Student: Which surface of the target, peptidase inhibitor I78 from Tardibacter chloracetimidivorans, does this nanobody cover?
Target: MNRLAVLSVAGLLASCATASPPIPEPTGNCDASKGQFAVNQSYTVELAASVQESTGSRAMRVTRPGQAVTMDFRQDRVNVELDENDKIVRVTCG
Starting nanobody: QVQLVESGGGLVQAGGSLRLSCAASGSISIIYVAGWYRQAPGKQRELVAAITGRGRTIYADSVKGRFTLSRDNAKNTVYLQMNSLKPEDTAVYYCNVIALKTYWGQGTQVTVSS

Folding the sequences together gives this model.
């Protein structure tokens, strides 16, 4: 029996590294509470993508002051509201 | 308390390669975005590459096809493989992690000589 095989088995002991939890797959049922980390941050494409993911949304709408929006409600859509300086001020569902 | 430890920067000739890494120490909850920004002298900081929590990658147009962002969730580490480096890639590169709070590394210098 090769002594290297014993060392390899010992090296395969359970890792102690702590991984960050994964963001769950989207359900299409928007949960705005999962997007609040982005409020007060400047809008970027990567931040918005992560808001859509974390809220479980399949759709996203970004709005600016004075922008007209439809009055419909979509359960699968997150709304990201910006101020005049492109800072995210609100994350809602609908 | 979280600290980001950047490594892999340095001096390289044009056409060469470097691999940056950014390891998070301490307790981090959900990571929503991780990536790299860079700032050259006299310029504004710009996105280089980012990866979302579900693995969607976003690259600056200037680096597409040359740089590859990846991560190792078991080690809470994100890597930037930089190939075909050009003098215009010379900058300080900053790791950025967005979790419940936003964290920035102190920066690592990348210098590409012609």
């Amino acid at each position: 029996m090769n002594r290297l095989a014993v060392l390899s088995v010992a090296g395969l002991l359970a890792s102690c590294a702590t991984a960050s939890p994964p963001i769950p797959e989207p359900t299409g049922n928007c949960d705005a509470s999962k997007g609040q980390f982005a409020v007060n941050q400047s809008y970027t494409v990567e931040l918005a993508a992560s808001v859509q993911e974390s809220t479980g949304s399949r759709a996203m709408r970004v709005t600016r002051p004075g922008q007209a929006v439809t009055m419909d409600f979509r359960q699968d859509r997150v709304n990201v509201e910006l101020d005049e300086n492109d800072k995210i001020v609100r994350v809602t569902c609908g | 308390q979280v600290q980001l430890v950047e490594s892999g920067g340095g001096l390289v000739q044009a056409g060469g390669s470097l691999r940056l890494s950014c390891a998070a120490s301490g307790s981090i909850s959900i990571i929503y975005v991780a990536g790299w920004y860079r700032q050259a002298p006299g310029k504004q900081r710009e996105l280089v590459a980012a990866i979302t929590g579900r693995g969607r990658t976003i690259y600056a147009d200037s680096v597409k096809g040359r740089f590859t962002l990846s991560r190792d969730n078991a080690k809470n580490t994100v890597y930037l493989q930089m190939n075909s480096l050009k003098p215009e890639d010379t900058a300080v590169y900053y790791c950025n992690v967005i979790a419940l709070k936003t964290y920035w590394g102190q920066g690592t210098q990348v210098t590409v000589s012609s």

Tutor: A largely helical patch bearing the target's Phe37, Glu46, Leu47 and Glu53, plus neighboring loops. Numbering is sequential along each chain, without an antibody scheme. All structures and binding effects here are computed rather than measured.

Student: Binder Val33 rests on target Glu46, Thr52 hydrogen-bonds target Glu53, and Arg54 grips the target's Ile23–Glu25 loop. Would Val33Asn + Thr52Gln + Arg54Leu improve on the start?

Tutor: No, a large predicted setback. No reliable pose emerges, and the mutations cannot be judged separately.

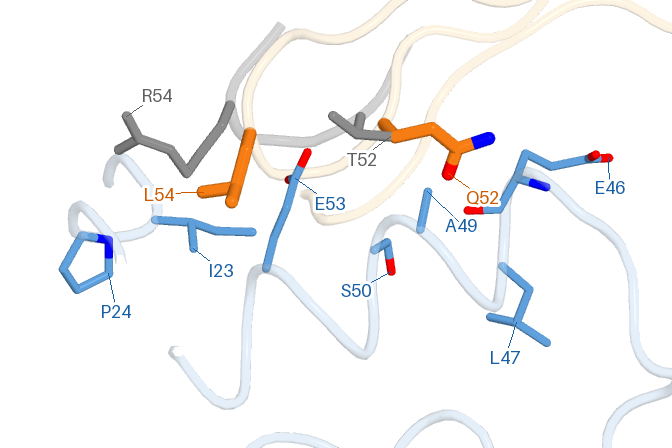
Arg54Leu and Thr52Gln overlaid on the earlier pose near target Pro24 and Glu53, with old side chains gray, new ones orange and target residues blue. These views use one predicted model apiece and draw its polar contacts as dashes; the description keeps to bonds found in a majority of the models.

Student: Binder Arg54 also salt-bridges target Glu25, while Leu100 has no stable contact. Does Arg54Phe + Leu100Arg bind more firmly?

Tutor: Yes, much more firmly in the prediction, so both carry forward. The pose shifts: Phe54 lies against target Pro24 and Glu53, Arg100 grazes target Gln41, and the backbones of binder Ala99 and Thr102 now bond to Gln41. Aromatic rings often suit proline, though either mutation could be responsible.

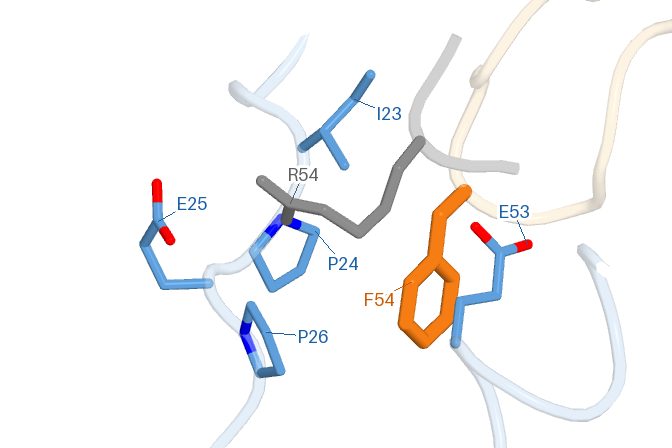
Arg54Phe beside target Pro24, Glu25 and Glu53.

Student: Binder Tyr32 touches target Phe37 and Ser50, while Thr52 and Phe54 both meet target Glu53. With Tyr32Asn + Thr52Tyr + Phe54Asn, is binding predicted to drop?

Tutor: Yes, steeply, with no dependable pose. Losing aromatic packing while crowding position 52 could explain it.

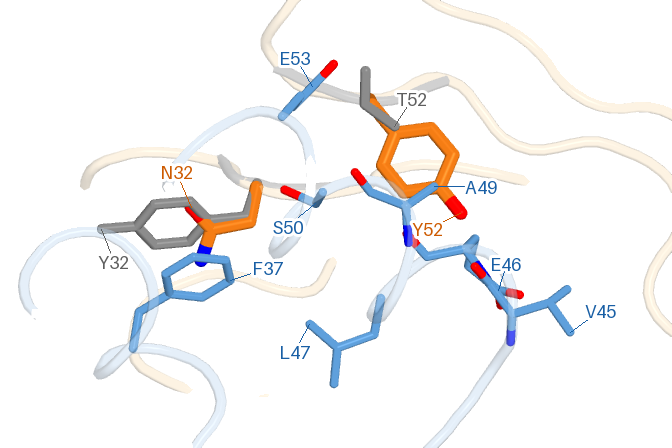
Thr52Tyr and Tyr32Asn overlaid on the earlier pose near target Phe37, Ser50 and Glu53.

Student: Binder Lys101 only brushes target Gln41. Should Lys101Leu be avoided?

Tutor: Yes, predicted binding drops. Leucine finds no lasting contact, and binder Thr102 loses its backbone bond to Gln41. Perhaps lysine helps position the loop.

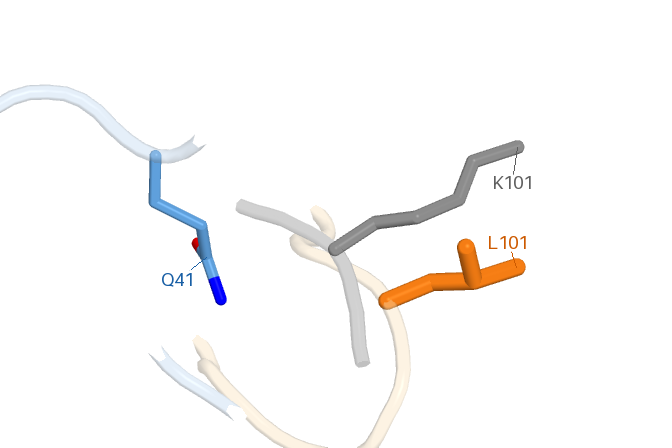
Lys101Leu near target Gln41.

Student: Binder Tyr32 leans on target Phe37, and Arg100 skims target Gln41. Would Tyr32Val + Arg100Phe improve on the best design so far?

Tutor: No, a major computed setback, without a trustworthy pose. Valine may be too short to replace the ring, but Phe100 could also be at fault.

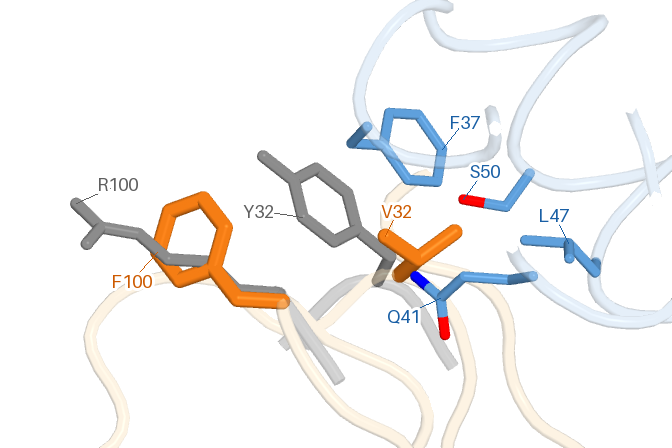
Tyr32Val and Arg100Phe overlaid on the earlier pose near target Phe37 and Gln41.

Student: Binder Ser29 has no regular contact, Asn96 grazes target Glu46, and Ala99's backbone bonds to target Gln41. Does Ser29Gly + Asn96Lys + Ala99Ser hold more firmly?

Tutor: Yes, more firmly as modelled, and all three are kept. Lys96 forms a salt bridge with Glu46, Ser99 retains the backbone bond, and Gly29 stays uninvolved. Charge pairing is the plausible cause, though it isn't isolated.

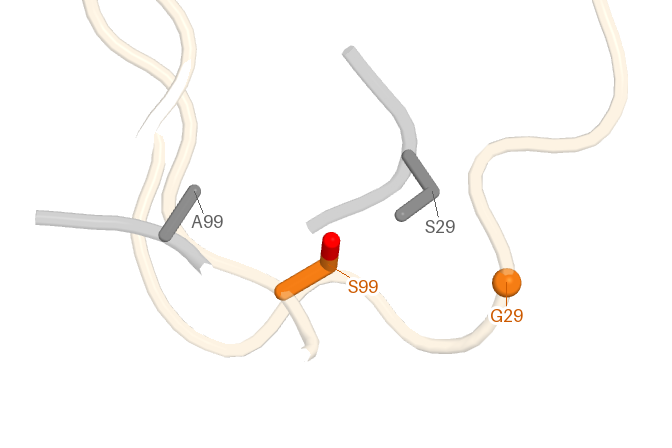
Ala99Ser and Ser29Gly, with no target residue near enough to draw.

Student: Binder Arg56 rests on target Ile23, and Lys96 pairs with target Glu46. Given Arg56Ser + Lys96Arg, is binding predicted to drop?

Tutor: Yes, sharply. Arg96 keeps the salt bridge and hydrogen-bonds target Thr44, while Ser56 trades Ile23 for a bond to target Glu53. Binder Gly53 and Phe54 lose their backbone bonds to Glu53, which may outweigh those gains.

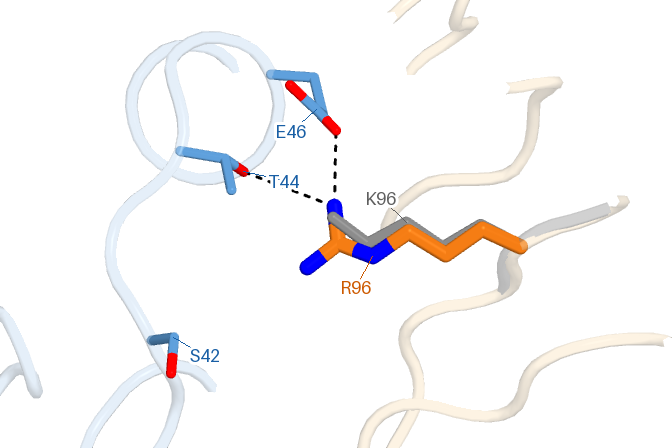
Lys96Arg near target Thr44 and Glu46, with the old binder overlaid on the new pose.

Student: Binder Gly53 bonds to target Glu53 through its backbone. Should Gly53Arg be avoided?

Tutor: No, it boosts predicted binding and carries forward. The backbone bond persists and binder Thr52 stops packing on Glu53, so contacts don't explain the gain. Positive charge near an acidic surface may help.

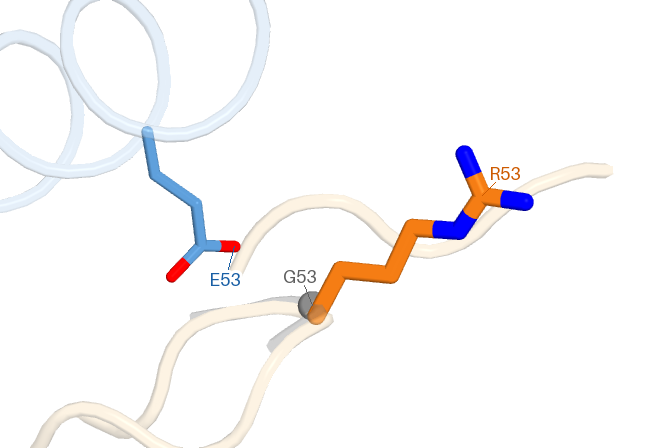
Gly53Arg beside target Glu53.

Student: Binder Ile58 sits against target Glu46, Lys101 brushes target Gln41, and Thr102 bonds to Gln41 by backbone and side chain. Would Ile58Trp + Lys101Arg + Thr102Gly be an improvement?

Tutor: No, a large predicted setback. Trp58 spreads over target Val45, Glu46 and Ala49, Arg101 remains marginal, and Gly102 keeps only the backbone bond. Binder Tyr37 stops packing on Glu46, and Arg53 releases target Glu53. Added bulk or the missing hydroxyl could be responsible.

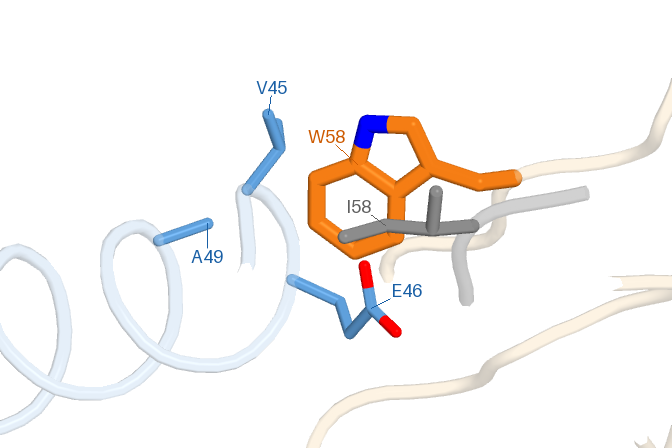
Ile58Trp beside target Val45, Glu46 and Ala49.

Student: Binder Lys96 pairs with target Glu46, and Thr102 holds target Gln41. Does Lys96Asn + Thr102Ser bind more firmly?

Tutor: No, less firmly in the prediction. Asn96 loses touch with the target, and Ser102 bonds through its backbone alone. That fits a useful salt bridge, although threonine's loss may matter too.

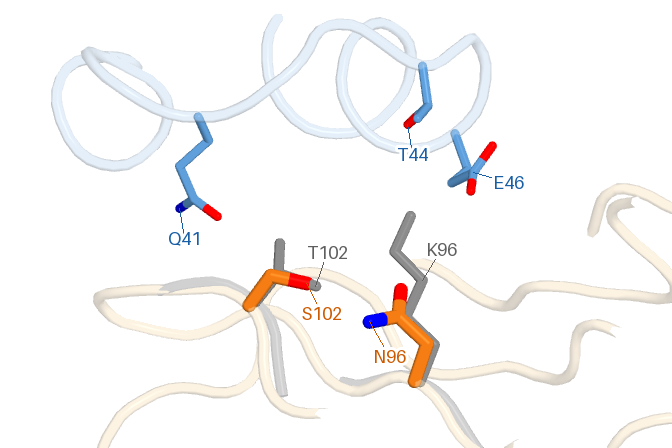
Thr102Ser and Lys96Asn near target Gln41, Thr44 and Glu46.

Student: Binder Ile58 contacts target Glu46, and Ile98 contacts target Leu47. With Ile58Arg + Ile98Leu, is binding predicted to drop?

Tutor: Yes, substantially. Arg58 moves to target Val45, and Leu98 adds target Phe37 and Gln41. But binder Lys96 loses its salt bridge and Ser99 its backbone bond, suggesting that the new packing displaces polar anchors.

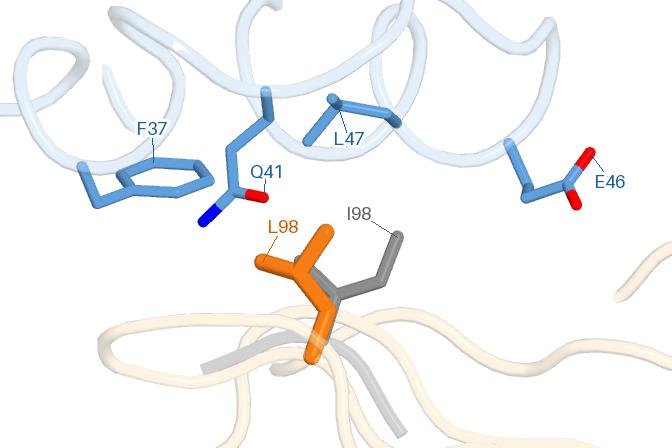
Ile98Leu among target Phe37, Gln41, Glu46 and Leu47.

Student: Binder Tyr32 lies on target Phe37, its backbone bonded to target Ser50. Should Tyr32Lys be avoided?

Tutor: Yes, computed binding falls steeply. Lysine keeps those contacts, yet binder Arg53 and Phe54 lose their backbone bonds to target Glu53. A flexible chain probably braces against Phe37 less well than a ring.

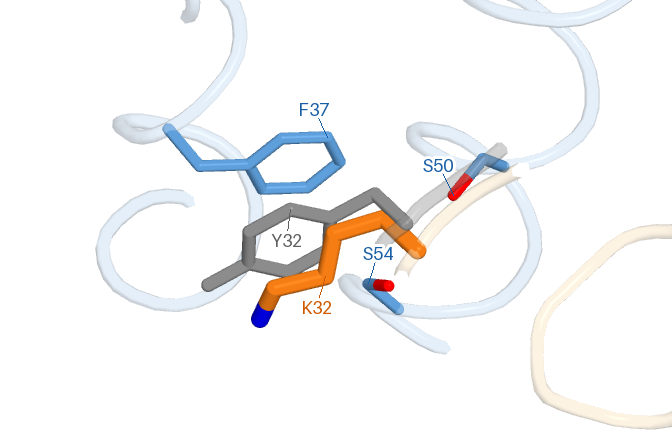
Tyr32Lys near target Phe37, Ser50 and Ser54.

Student: Binder Ala50 nestles against target Glu46. Would Ala50His improve on the best design so far?

Tutor: No, a severe predicted setback. Histidine still meets Glu46, but binder Tyr37 and Ile58 stop packing there, and Thr52 leaves target Ala49. The space appears too tight for a ring.

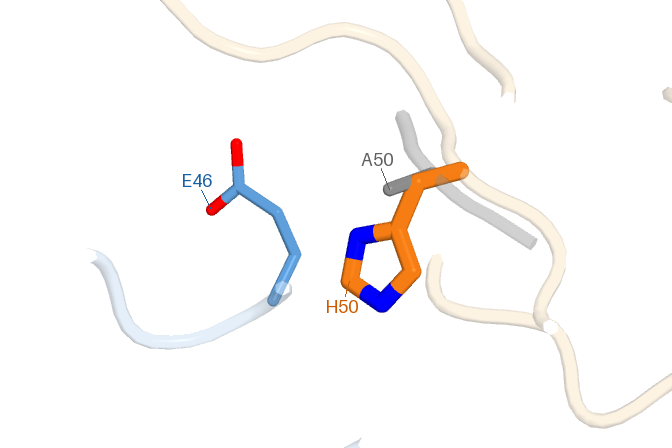
Ala50His beside target Glu46.

Student: Binder Phe54 covers target Pro24 and Glu53. Does Phe54Trp hold more firmly?

Tutor: No, less firmly as modelled. Tryptophan touches the same residues, but its backbone bond to Glu53 disappears, as does binder Arg53's. The larger ring may nudge the loop out of alignment.

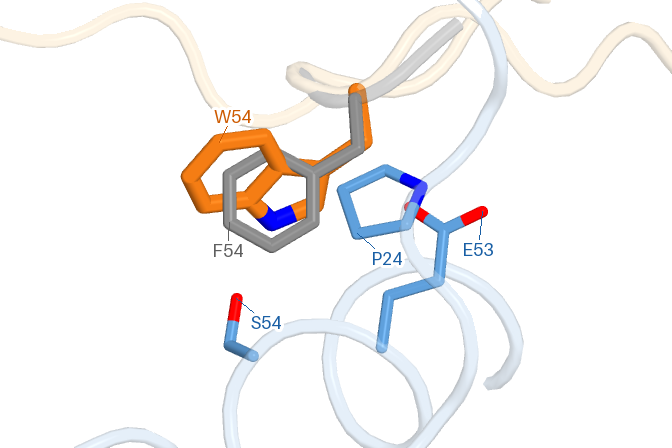
Phe54Trp near target Pro24, Glu53 and Ser54.

Student: Binder Val33 abuts target Glu46. Assuming Val33Trp, is binding predicted to drop?

Tutor: Yes, it is predicted to drop. Tryptophan keeps that contact, but binder Tyr37 and Ala50 stop packing on Glu46, and Tyr32 loses its bond to target Ser50. Crowding is the likely reason.

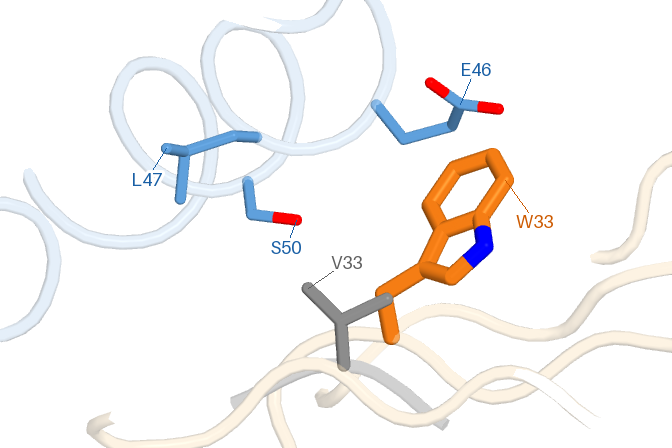
Val33Trp near target Glu46, Leu47 and Ser50.

Student: Binder Arg56 now salt-bridges target Glu53 besides touching Ile23, and Lys96 still pairs with target Glu46. With Arg53 present, should Arg56Ser + Lys96Arg be avoided?

Tutor: Yes, predicted binding again falls sharply. The pose shifts, with Ser56 bonding to Glu53 and Arg96 to target Thr44 and Glu46. Binder positions 53 and 54 once more lose their backbone bonds to Glu53, suggesting that these matter.

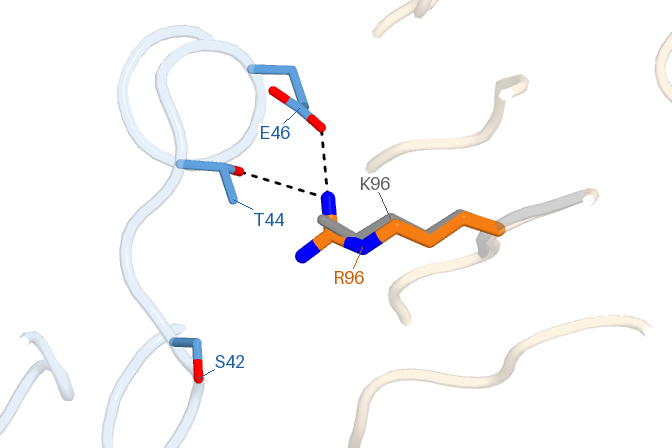
Lys96Arg near target Ser42, Thr44 and Glu46, with the old binder overlaid on the new pose.

Student: Binder Thr52 fits against target Ala49 and Ser50 and hydrogen-bonds target Glu53. Would Thr52Arg be an improvement?

Tutor: No, a large computed setback. Arginine retains the packing and salt-bridges Glu53, but the backbone bonds from binder Tyr32, Arg53 and Phe54 vanish. Its length probably disturbs the close fit.

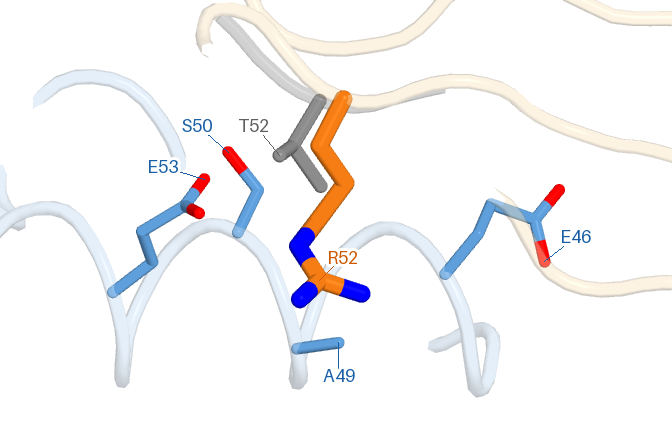
Thr52Arg near target Ala49, Ser50 and Glu53.

Student: Which design is best overall?

Tutor: The one carrying Ser29Gly + Gly53Arg + Arg54Phe + Asn96Lys + Ala99Ser + Leu100Arg. Its interface is confidently modelled, and it is predicted to bind far better than the start.
Final nanobody: QVQLVESGGGLVQAGGSLRLSCAASGSIGIIYVAGWYRQAPGKQRELVAAITRFGRTIYADSVKGRFTLSRDNAKNTVYLQMNSLKPEDTAVYYCKVISRKTYWGQGTQVTVSS

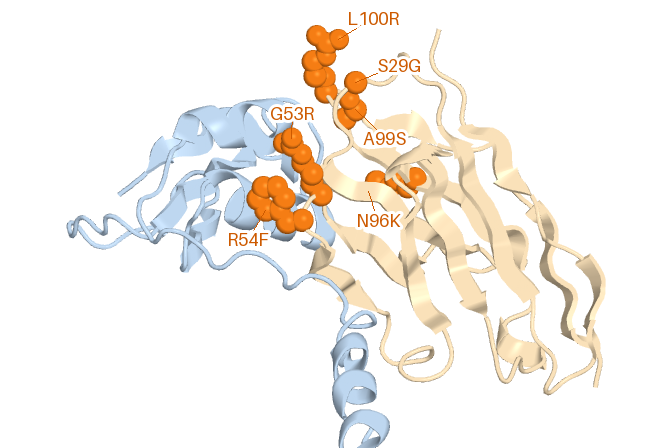
The final complex, with the target pale blue, the binder pale orange and changed side chains as orange spheres.

Student: What does this target want from a binder?

Tutor: The predictions favor positive charge around its glutamates, provided the fit stays close. Target Glu46 suits binder Lys96 and a hydrogen bond from Tyr37, surrounded by compact Val33, Ala50 and Ile58. Target Glu53 suits small, polar Thr52, positive Arg53 and Arg56, and backbone bonds from positions 53 and 54.

For packing, they favor binder Tyr32 on target Phe37, Phe54 on target Pro24, and Ile98 on target Leu47. Target Gln41 is held by the binder's backbone at 99, 100 and 102 and by Thr102's hydroxyl, with lysine preferred to leucine at 101. Several of these preferences rest on combined mutations and remain tentative.

The predictions argue against bulk at binder positions 33, 50 and 52, tryptophan at 54, losing the ring at 32, and gaining contacts at the expense of backbone hydrogen bonds.